# Side-chain changes in a nanobody against a Ferrovibrio SufE family protein

The binder covers a mostly helical surface of a SufE family protein from Ferrovibrio, where numerous acidic side chains and a few basic ones lie among phenylalanines and leucines. All structures and outcomes here are computed predictions, and none has been confirmed by experiment.

Target sequence: MSEADIRAVQDEIIEDFGTFDDWMDRYRFLIDLGRGLPPYPDELRTDDWRVKGCINRAWLHGEARDGRVYYQASSESEIVAGLIALLLKVYSGRTPQEIVDTPPEFLQKIGVWENITSNRINGLNGMIALIQAVAKAELKAA

Starting nanobody (VHH) sequence: DVQLQESGGGLVQAGGSLRLSCAASGSFDDHTVVGWWRQAPGKEREFVARILTGSDTYLADSVKGRFTISIDSAENTLALQMNRLKPEDTAVYYCFALGLEKYWGQGTQVTVSS

Here is the predicted structure of the unmutated complex.
């Protein structure tokens, strides 16, 4: 009927991850999700859209259409690519205000910050920062 | 875009056995996680069992030792073998497939009489 609330999508992700007993199974799930990301456009592999502060190359592009922000992203890290797939499920297609108002609390609740390497943390934080920056810029331009 | 259909539910006496099956319109190998949840009247949905494709099975503590989950690749069906059934196993059992999207079956009723 209606598109699920941005917080409800996060709650669903938390429930899904609750069915995994350990982090090895969660890693395998994330890797498979990341393999399902649509190809990132080569013409958007530019410094403007490059995630900073991590060894692995990663990009995120966002654009506003009809009052909503849509994202495309990629990462050389398989784990980060899976986390990106989840971030896009939460944030892509939302209004800029919804995005700015809603931190990705699900990441803490499924244990991401305690269970990935520091380089992956840097990449993930960079992705989150870009997602927020695009939404904030859209609010200012309105 | 996956359609899931459960079968094999019914009425059984405590201590008995049932085997549930779930047929999918696509291959189960196309999904990262497949498994079963159940819901008793007036209660929240409860996880039962799952398979990660290419990995070990995992069962909820309440059914360990009594239930077994498997995939029959030749028949492209997911099965839940339920042994030593108890009245508290009474519920509607739902097949699910999980990847980036989550798909549910229609549910099949299992009733365990004392």
């Amino acid at each position: 009927m209606s598109e699920a609330d941005i917080r409800a999508v996060q709650d669903e992700i938390i429930e899904d991850f609750g069915t995994f007993d350990d982090w090895m199974d969660r890693y395998r799930f994330l890797i498979d999700l990341g393999r399902g990301l649509p190809p990132y456009p080569d013409e958007l592999r530019t410094d403007d859209w490059r995630v900073k502060g991590c060894i692995n190359r990663a990009w995120l592009h966002g654009e506003a259409r009809d009052g909503r922000v849509y994202y495309q992203a990629s990462s050389e890290s398989e784990i980060v690519a899976g986390l990106i797939a989840l971030l896009l499920k939460v944030y892509s297609g939302r209004t800029p205000q919804e995005i700015v108002d809603t931190p990705p609390e699900f990441l803490q609740k499924i244990g991401v910050w305690e269970n990935i390497t520091s380089n992956r943390i840097n990449g993930l934080n960079g992705m989150i920062a870009l997602i927020q920056a695009v939404a904030k810029a859209e609010l200012k331009a309105a | 875009d996956v359609q899931l259909q459960e079968s094999g539910g019914g009425l059984v006496q405590a201590g008995g056995s049932l085997r549930l099956s779930c047929a999918a319109s696509g291959s189960f190998d196309d999904h990262t996680v497949v498994g079963w949840w159940r819901q008793a009247p007036g209660k929240e949905r409860e996880f039962v069992a799952r398979i990660l494709t290419g990995s070990d099975t995992y069962l909820a503590d309440s059914v360990k030792g009594r239930f077994t989950i498997s995939i029959d690749s030749a028949e492209n069906t997911l099965a839940l073998q339920m042994n030593r059934l108890k009245p508290e196993d009474t519920a509607v059992y739902y097949c699910f497939a999980l990847g980036l999207e989550k798909y549910w079956g229609q549910g099949t009723q299992v009733t365990v009489s004392s």

Residues are numbered sequentially along each chain, without an antibody numbering scheme. Each step makes a mutation in the current lead, the best binder so far, and is compared with that lead.

## 1. Leu98Tyr

Leu98Tyr, in CDR3, makes the modelled interaction much weaker. Leucine rests against the target's Asp16 and Phe29, whereas the tyrosine variant cannot be placed reliably on the target. The site may be sensitive to side-chain shape, and Leu98 stays.

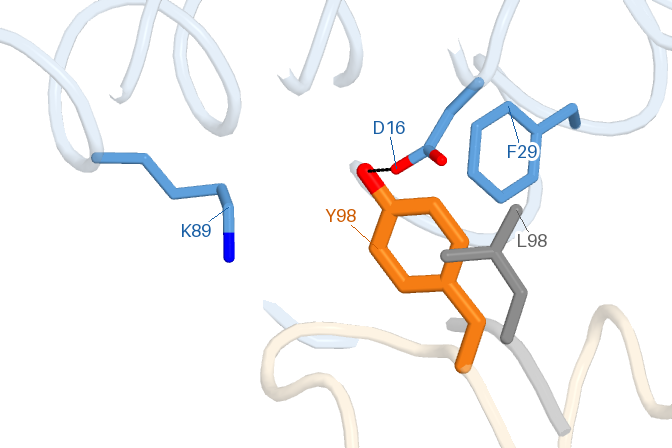
Leu98Tyr, with the old side chain in gray, the new one in orange and target Asp16, Phe29 and Lys89 in blue. Throughout, dashed lines are the polar contacts of just the one model drawn; the text counts only contacts that most of the models share.

## 2. Leu100Tyr

With Leu100Tyr, also in CDR3, the modelled interaction is about the same. Tyrosine trades contact with target Leu33 for Gly36, Leu37 and Lys89, and keeps the backbone hydrogen bond to Lys89. Binder Lys102 stops packing against target Glu12. Gains and losses may cancel, and Leu100 is retained.

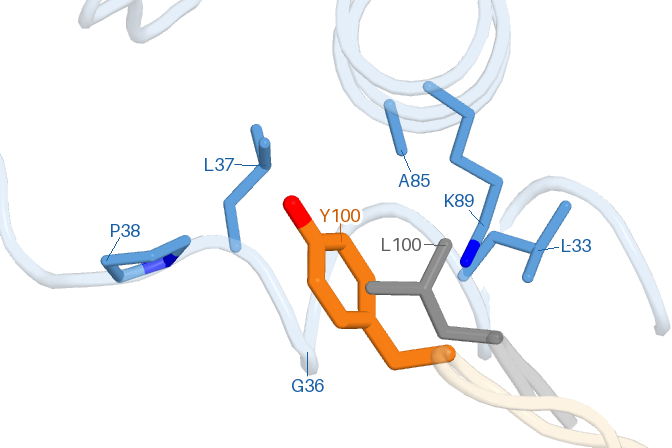
Leu100Tyr beside target Leu33, Gly36, Leu37 and Lys89.

## 3. Thr32Ser

Thr32Ser, in CDR1, strengthens the modelled interaction and enters the current lead. Serine lacks threonine's methyl group but still lies against target Phe29 and Asp32, while binder Ser55 gains a hydrogen bond to target Asp25. The smaller side chain may let the neighbouring loops settle more comfortably.

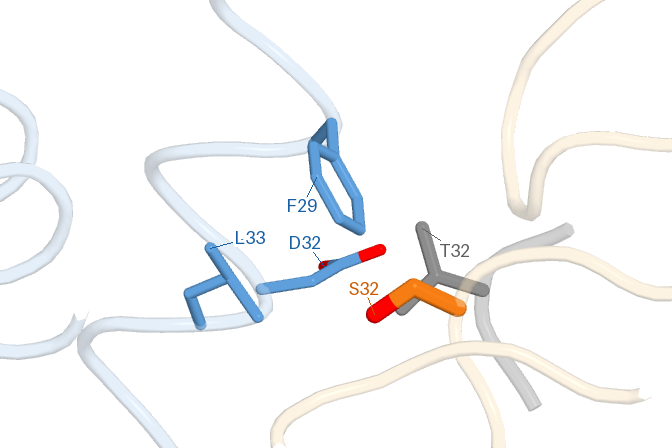
Thr32Ser with target Phe29, Asp32 and Leu33.

## 4. Val33Ile

The CDR1 mutation Val33Ile weakens the modelled interaction and is dropped. Valine sits against the target's Phe20 and Phe29, but with isoleucine no dependable binding arrangement emerges. Both side chains are hydrophobic and β-branched, which suggests little room for an extra carbon beside these rings.

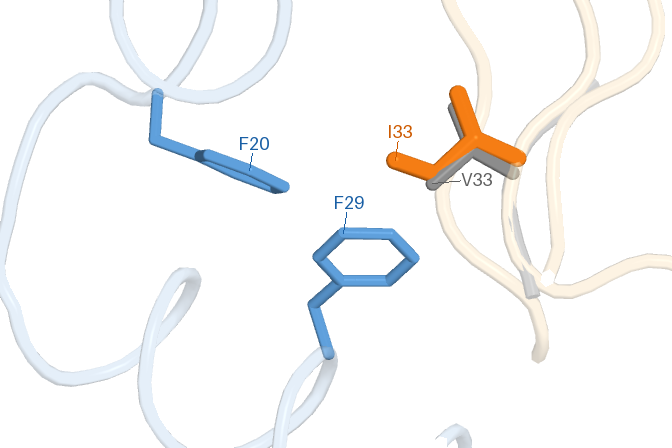
Val33Ile beside target Phe20 and Phe29.

## 5. Leu52Thr

After Leu52Thr, in CDR2, the modelled interaction gets weaker, so leucine stays. Leucine contacts target Phe20 and Asp25, whereas threonine makes no lasting contact, probably because it is too short and polar to cover this patch. Hydrogen bonds also disappear between binder Gly54 and target Arg28, and between binder Ser55 and target Asp25. Binder Asp56 now lies near the similarly charged Asp25.

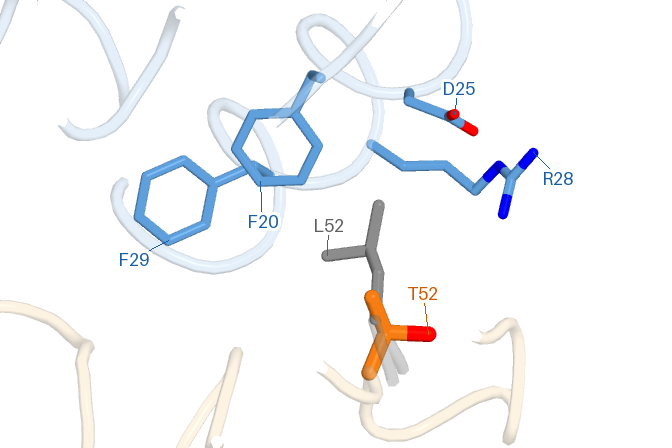
Leu52Thr with target Phe20, Asp25, Arg28 and Phe29.

## 6. Tyr58Arg

Tyr58Arg, in CDR2, leaves the modelled interaction essentially unchanged and is not kept. Tyrosine leans on target Asp21. Arginine adds a salt bridge there, packing against target Thr19 and hydrogen bonds to the target backbone at Gly18 and Thr19. The cost of desolvating and ordering a flexible, charged side chain may offset these additions.

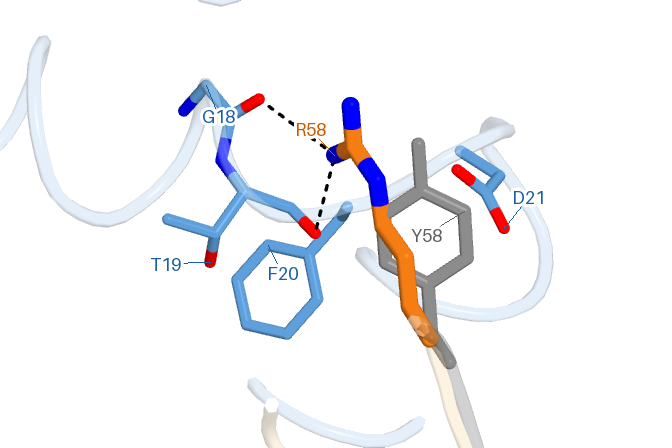
Tyr58Arg near target Gly18, Thr19 and Asp21.

## 7. Arg50Trp

Arg50Trp, in CDR2, sharply weakens the modelled interaction and is discarded. Arginine forms salt bridges with target Asp21 and Asp25, while the variant has no well-defined position on the target. A bulky, neutral indole probably suits this acidic spot poorly.

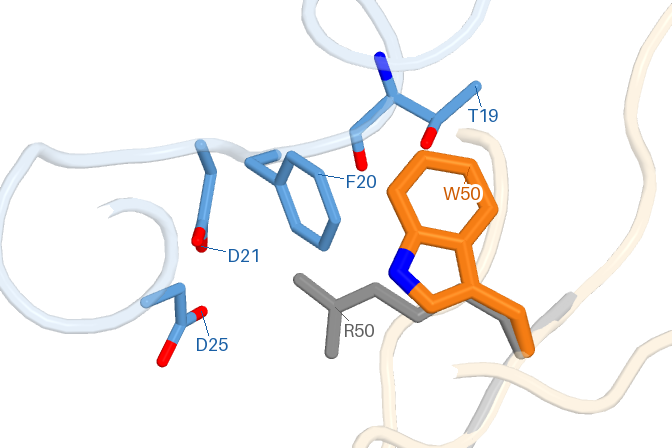
Arg50Trp, laid onto the earlier design's pose, with target Thr19, Asp21 and Asp25.

## 8. Arg50Pro

Under Arg50Pro the modelled interaction becomes far weaker, and Arg50 remains. Proline cannot replace the salt bridges to target Asp21 and Asp25, and no reliable complex is predicted. It may also distort the binder's strand, although the losses with both replacements suggest that arginine's charge or reach matters.

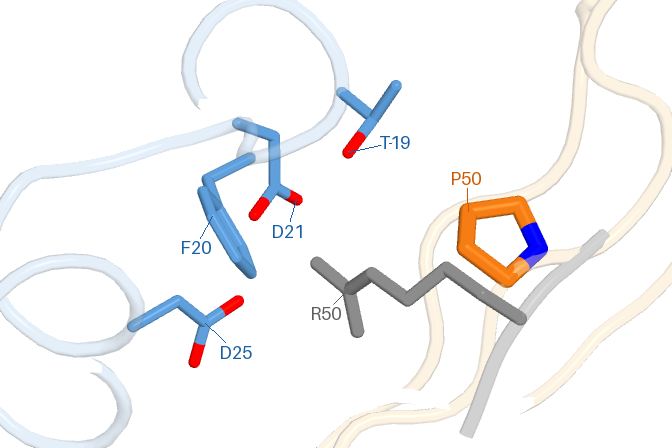
Arg50Pro, superimposed on the earlier design's pose, near target Thr19, Asp21 and Asp25.

## 9. Lys102Tyr

The CDR3 mutation Lys102Tyr gives a much weaker modelled interaction and is set aside. Lysine lies along target Glu12 and pairs its charge with Glu12 and Asp16. With tyrosine, the binder's placement becomes uncertain, plausibly because a neutral ring cannot complement this acidic helix face.

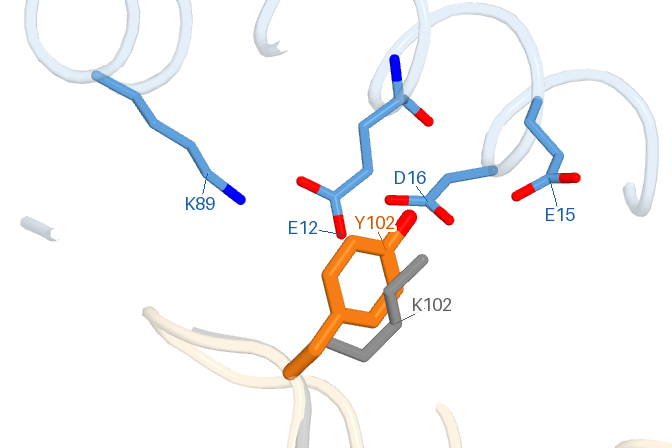
Lys102Tyr, laid onto the earlier design's pose, with target Glu12, Glu15 and Asp16.

## 10. Leu98Ile

Leu98Ile greatly weakens the modelled interaction, so leucine is kept. Its packing against target Asp16 and Phe29 gives way to a complex that cannot be predicted with confidence. Isoleucine matches leucine in size but branches nearer the backbone. Together with the tyrosine result, this suggests a need for leucine's particular shape.

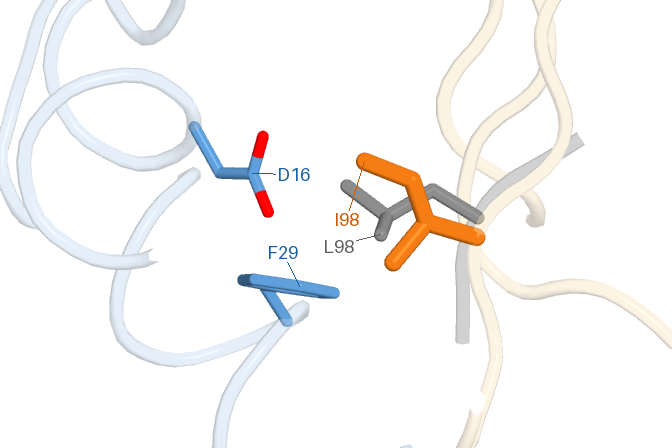
Leu98Ile beside target Asp16 and Phe29.

## 11. Ser55Asp

With Ser55Asp, in CDR2, the modelled interaction holds roughly level, and serine stays. Serine's hydrogen bonds to target Asp25 and Arg28 are replaced by a salt bridge to Arg28. That arginine also gains bonds with binder Thr53 and Asp56 but loses its bond to binder Gly54. Asp56 approaches target Asp25, and their repulsion may help cancel the gains.

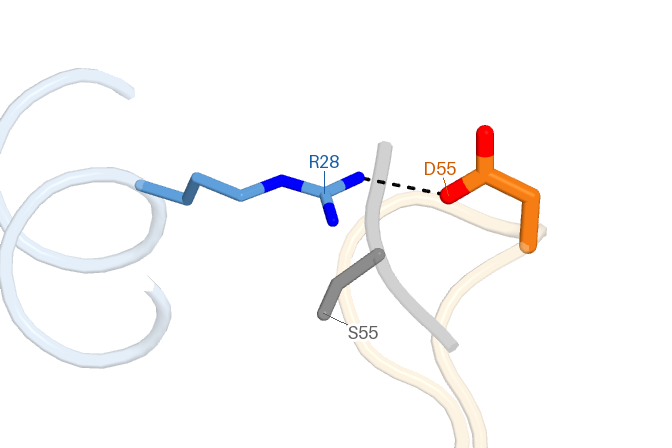
Ser55Asp with target Arg28, the old binder laid onto the new pose.

## 12. Tyr58His

Tyr58His makes little difference to the modelled interaction and is not adopted. Histidine preserves the packing against target Asp21 and adds a hydrogen bond to it. That bond may be worth little more than the bonds to water it replaces.

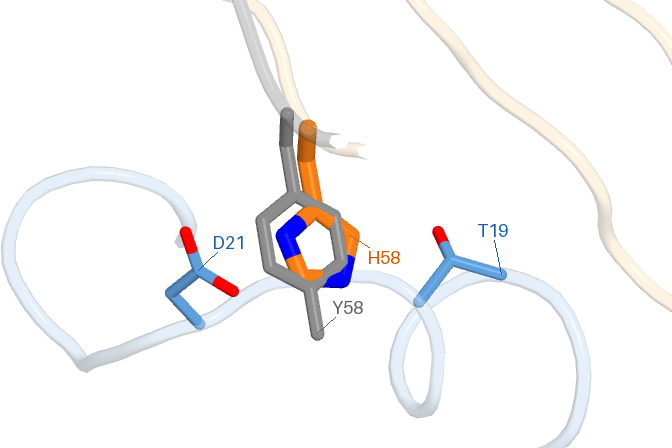
Tyr58His beside target Thr19 and Asp21.

## 13. Thr53Arg

With Thr53Arg, in CDR2, the modelled interaction gets stronger, and the mutation joins Thr32Ser in the current lead. Threonine only grazes target Asp32, whereas arginine forms a salt bridge with it. The longer, positive side chain probably helps by reaching this carboxylate while giving up almost no existing contact.

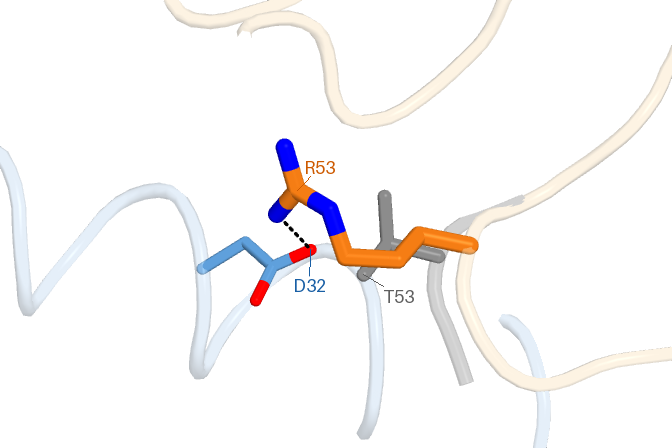
Thr53Arg with target Asp32.

## 14. Lys102Arg

Lys102Arg leaves the modelled interaction about where it was, so lysine remains. Arginine keeps the salt bridges to target Glu15 and Asp16 and still lies against Glu12, but swaps the salt bridge there for a hydrogen bond to its backbone. Binder framework residue Trp37 gains contact with target Thr19. Either positive side chain appears to serve.

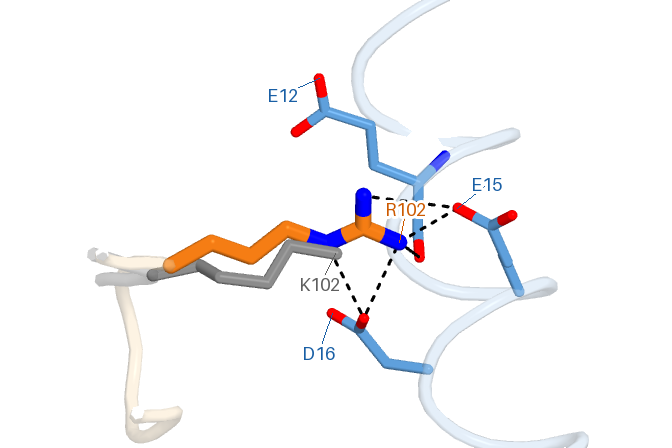
Lys102Arg near target Glu12, Glu15 and Asp16.

## 15. Tyr58Arg

Tyr58Arg, now in a lead carrying Arg53, produces no clear change in the modelled interaction and is left out. Tyrosine touches target Thr19 and Asp21, while arginine contacts only Asp21, adding a salt bridge. Binder Arg50 loses its own bridge to Asp21, and binder Ser55 its hydrogen bond to target Asp25. Binder Arg53 gains contact with target Arg28 but nears the positive target Arg35. These exchanges seem to balance.

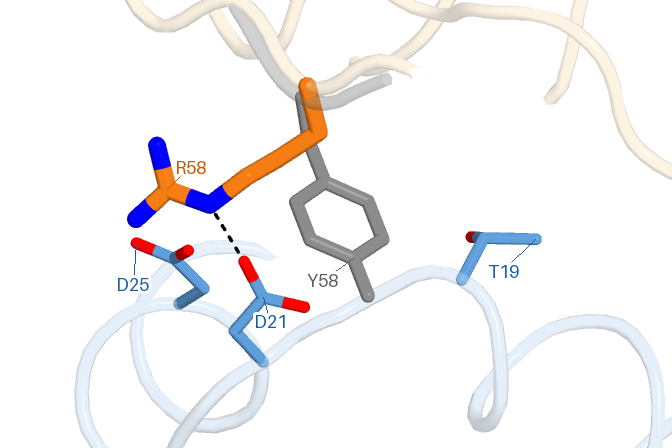
Tyr58Arg with target Thr19, Asp21 and Asp25.

## 16. Leu52Phe

Leu52Phe yields a stronger modelled interaction and is carried into the current lead. The ring keeps leucine's contacts with target Phe20, Asp25 and Arg28 and extends to Phe29. Binder Arg53 also settles against target Arg28 and hydrogen-bonds to its backbone. These gains apparently outweigh the changes at target Asp25, which loses its bonds to binder Arg50 and Ser55 and has binder Asp56 nearby.

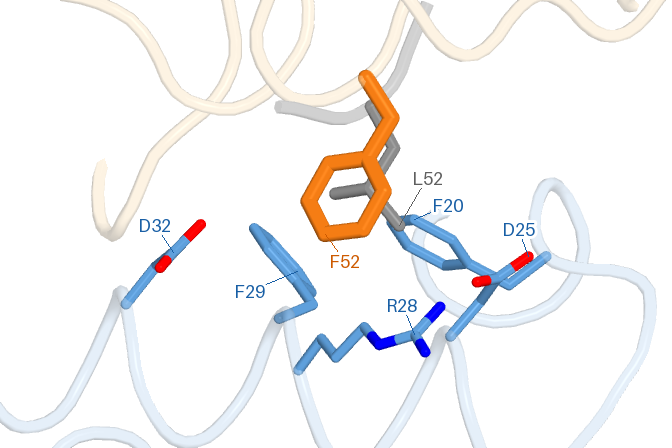
Leu52Phe among target Phe20, Asp25, Arg28 and Phe29.

## 17. Phe52Trp

Phe52Trp makes the modelled interaction far weaker, and phenylalanine stays. Tryptophan packs against the same target residues and adds a hydrogen bond to target Asp32. However, binder Ser32 loses its hydrogen bond to Asp32, and binder Arg53 loses its hold on target Arg28. The larger ring may crowd its neighbours, though the contacts do not fully explain so large a drop.

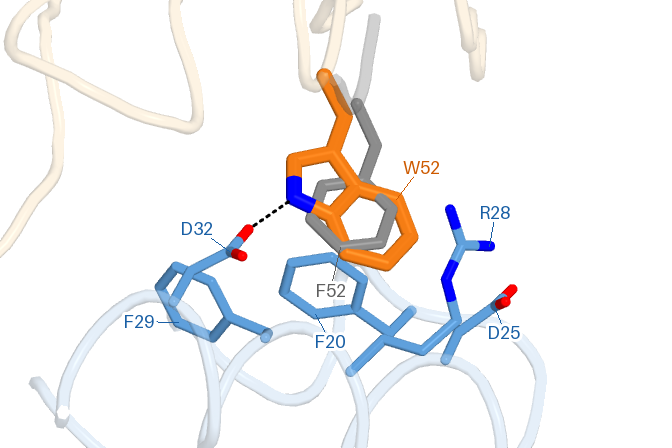
Phe52Trp with target Phe20, Arg28, Phe29 and Asp32.

## 18. Tyr58Arg

When Tyr58Arg is made alongside Phe52, the modelled interaction stays much the same, and tyrosine is retained. Arginine preserves the packing against target Thr19 and Asp21, adding a salt bridge to Asp21 and hydrogen bonds to the target backbone at Gly18 and Thr19. Extra polar contacts from this position again bring no evident benefit.

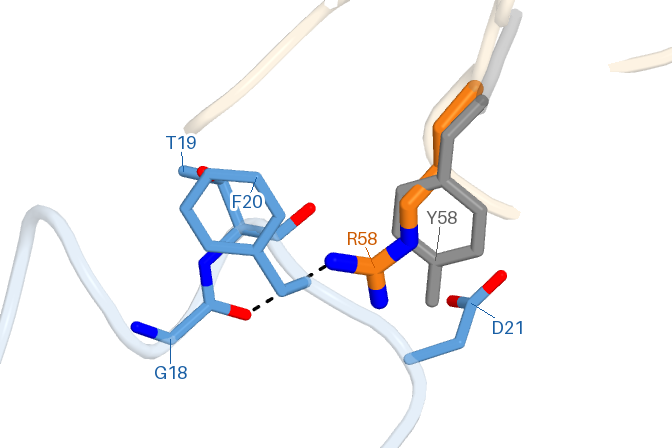
Tyr58Arg beside target Gly18, Thr19 and Asp21.

## The resulting design

The best design is Thr32Ser + Leu52Phe + Thr53Arg. Its modelled interaction is much stronger than that of the starting nanobody, and its interface is predicted with moderate confidence.

Final sequence: DVQLQESGGGLVQAGGSLRLSCAASGSFDDHSVVGWWRQAPGKEREFVARIFRGSDTYLADSVKGRFTISIDSAENTLALQMNRLKPEDTAVYYCFALGLEKYWGQGTQVTVSS

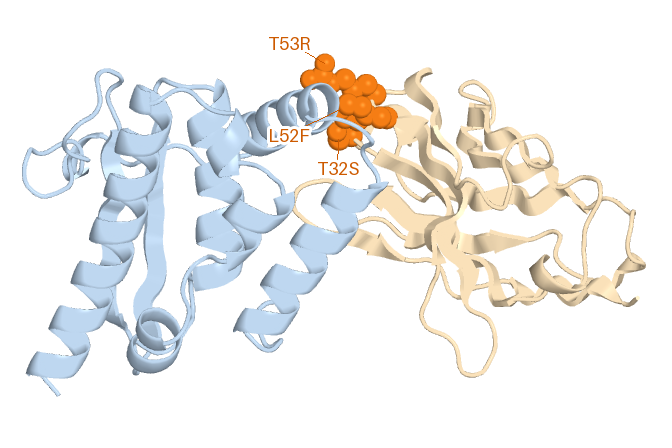
The whole final complex, with the target in pale blue, the binder in pale orange and the side chains of Thr32Ser + Leu52Phe + Thr53Arg as orange spheres.

## What this target wants from a binder

The predictions favor closely fitted hydrophobic side chains over the target's Phe20 and Phe29, supplied by binder Val33, Phe52 and Leu98, with a small serine at binder position 32. Around this centre they favor complementary charge. On the binder, that means Arg50 near target Thr19, Asp21 and Asp25, Arg53 reaching target Asp32, and lysine or arginine at position 102 facing target Glu12, Glu15 and Asp16. In the final design Arg50 bonds to the Thr19 backbone, so its value may extend beyond salt bridges.

The binder's framework residues Trp37, Arg45 and Phe47 also contact the target, and binder Glu101 pairs with target Lys89, but their preferences are untested. Binder positions 55, 58 and 100 tolerate the substitutions tried without gaining from them, even where new contacts appear.

The predictions argue against replacing the binder's Arg50 or Lys102 with neutral residues, enlarging Val33 or reshaping Leu98. At position 52, they disfavor both a short polar side chain and one as large as tryptophan, with phenylalanine the best fit among those tried.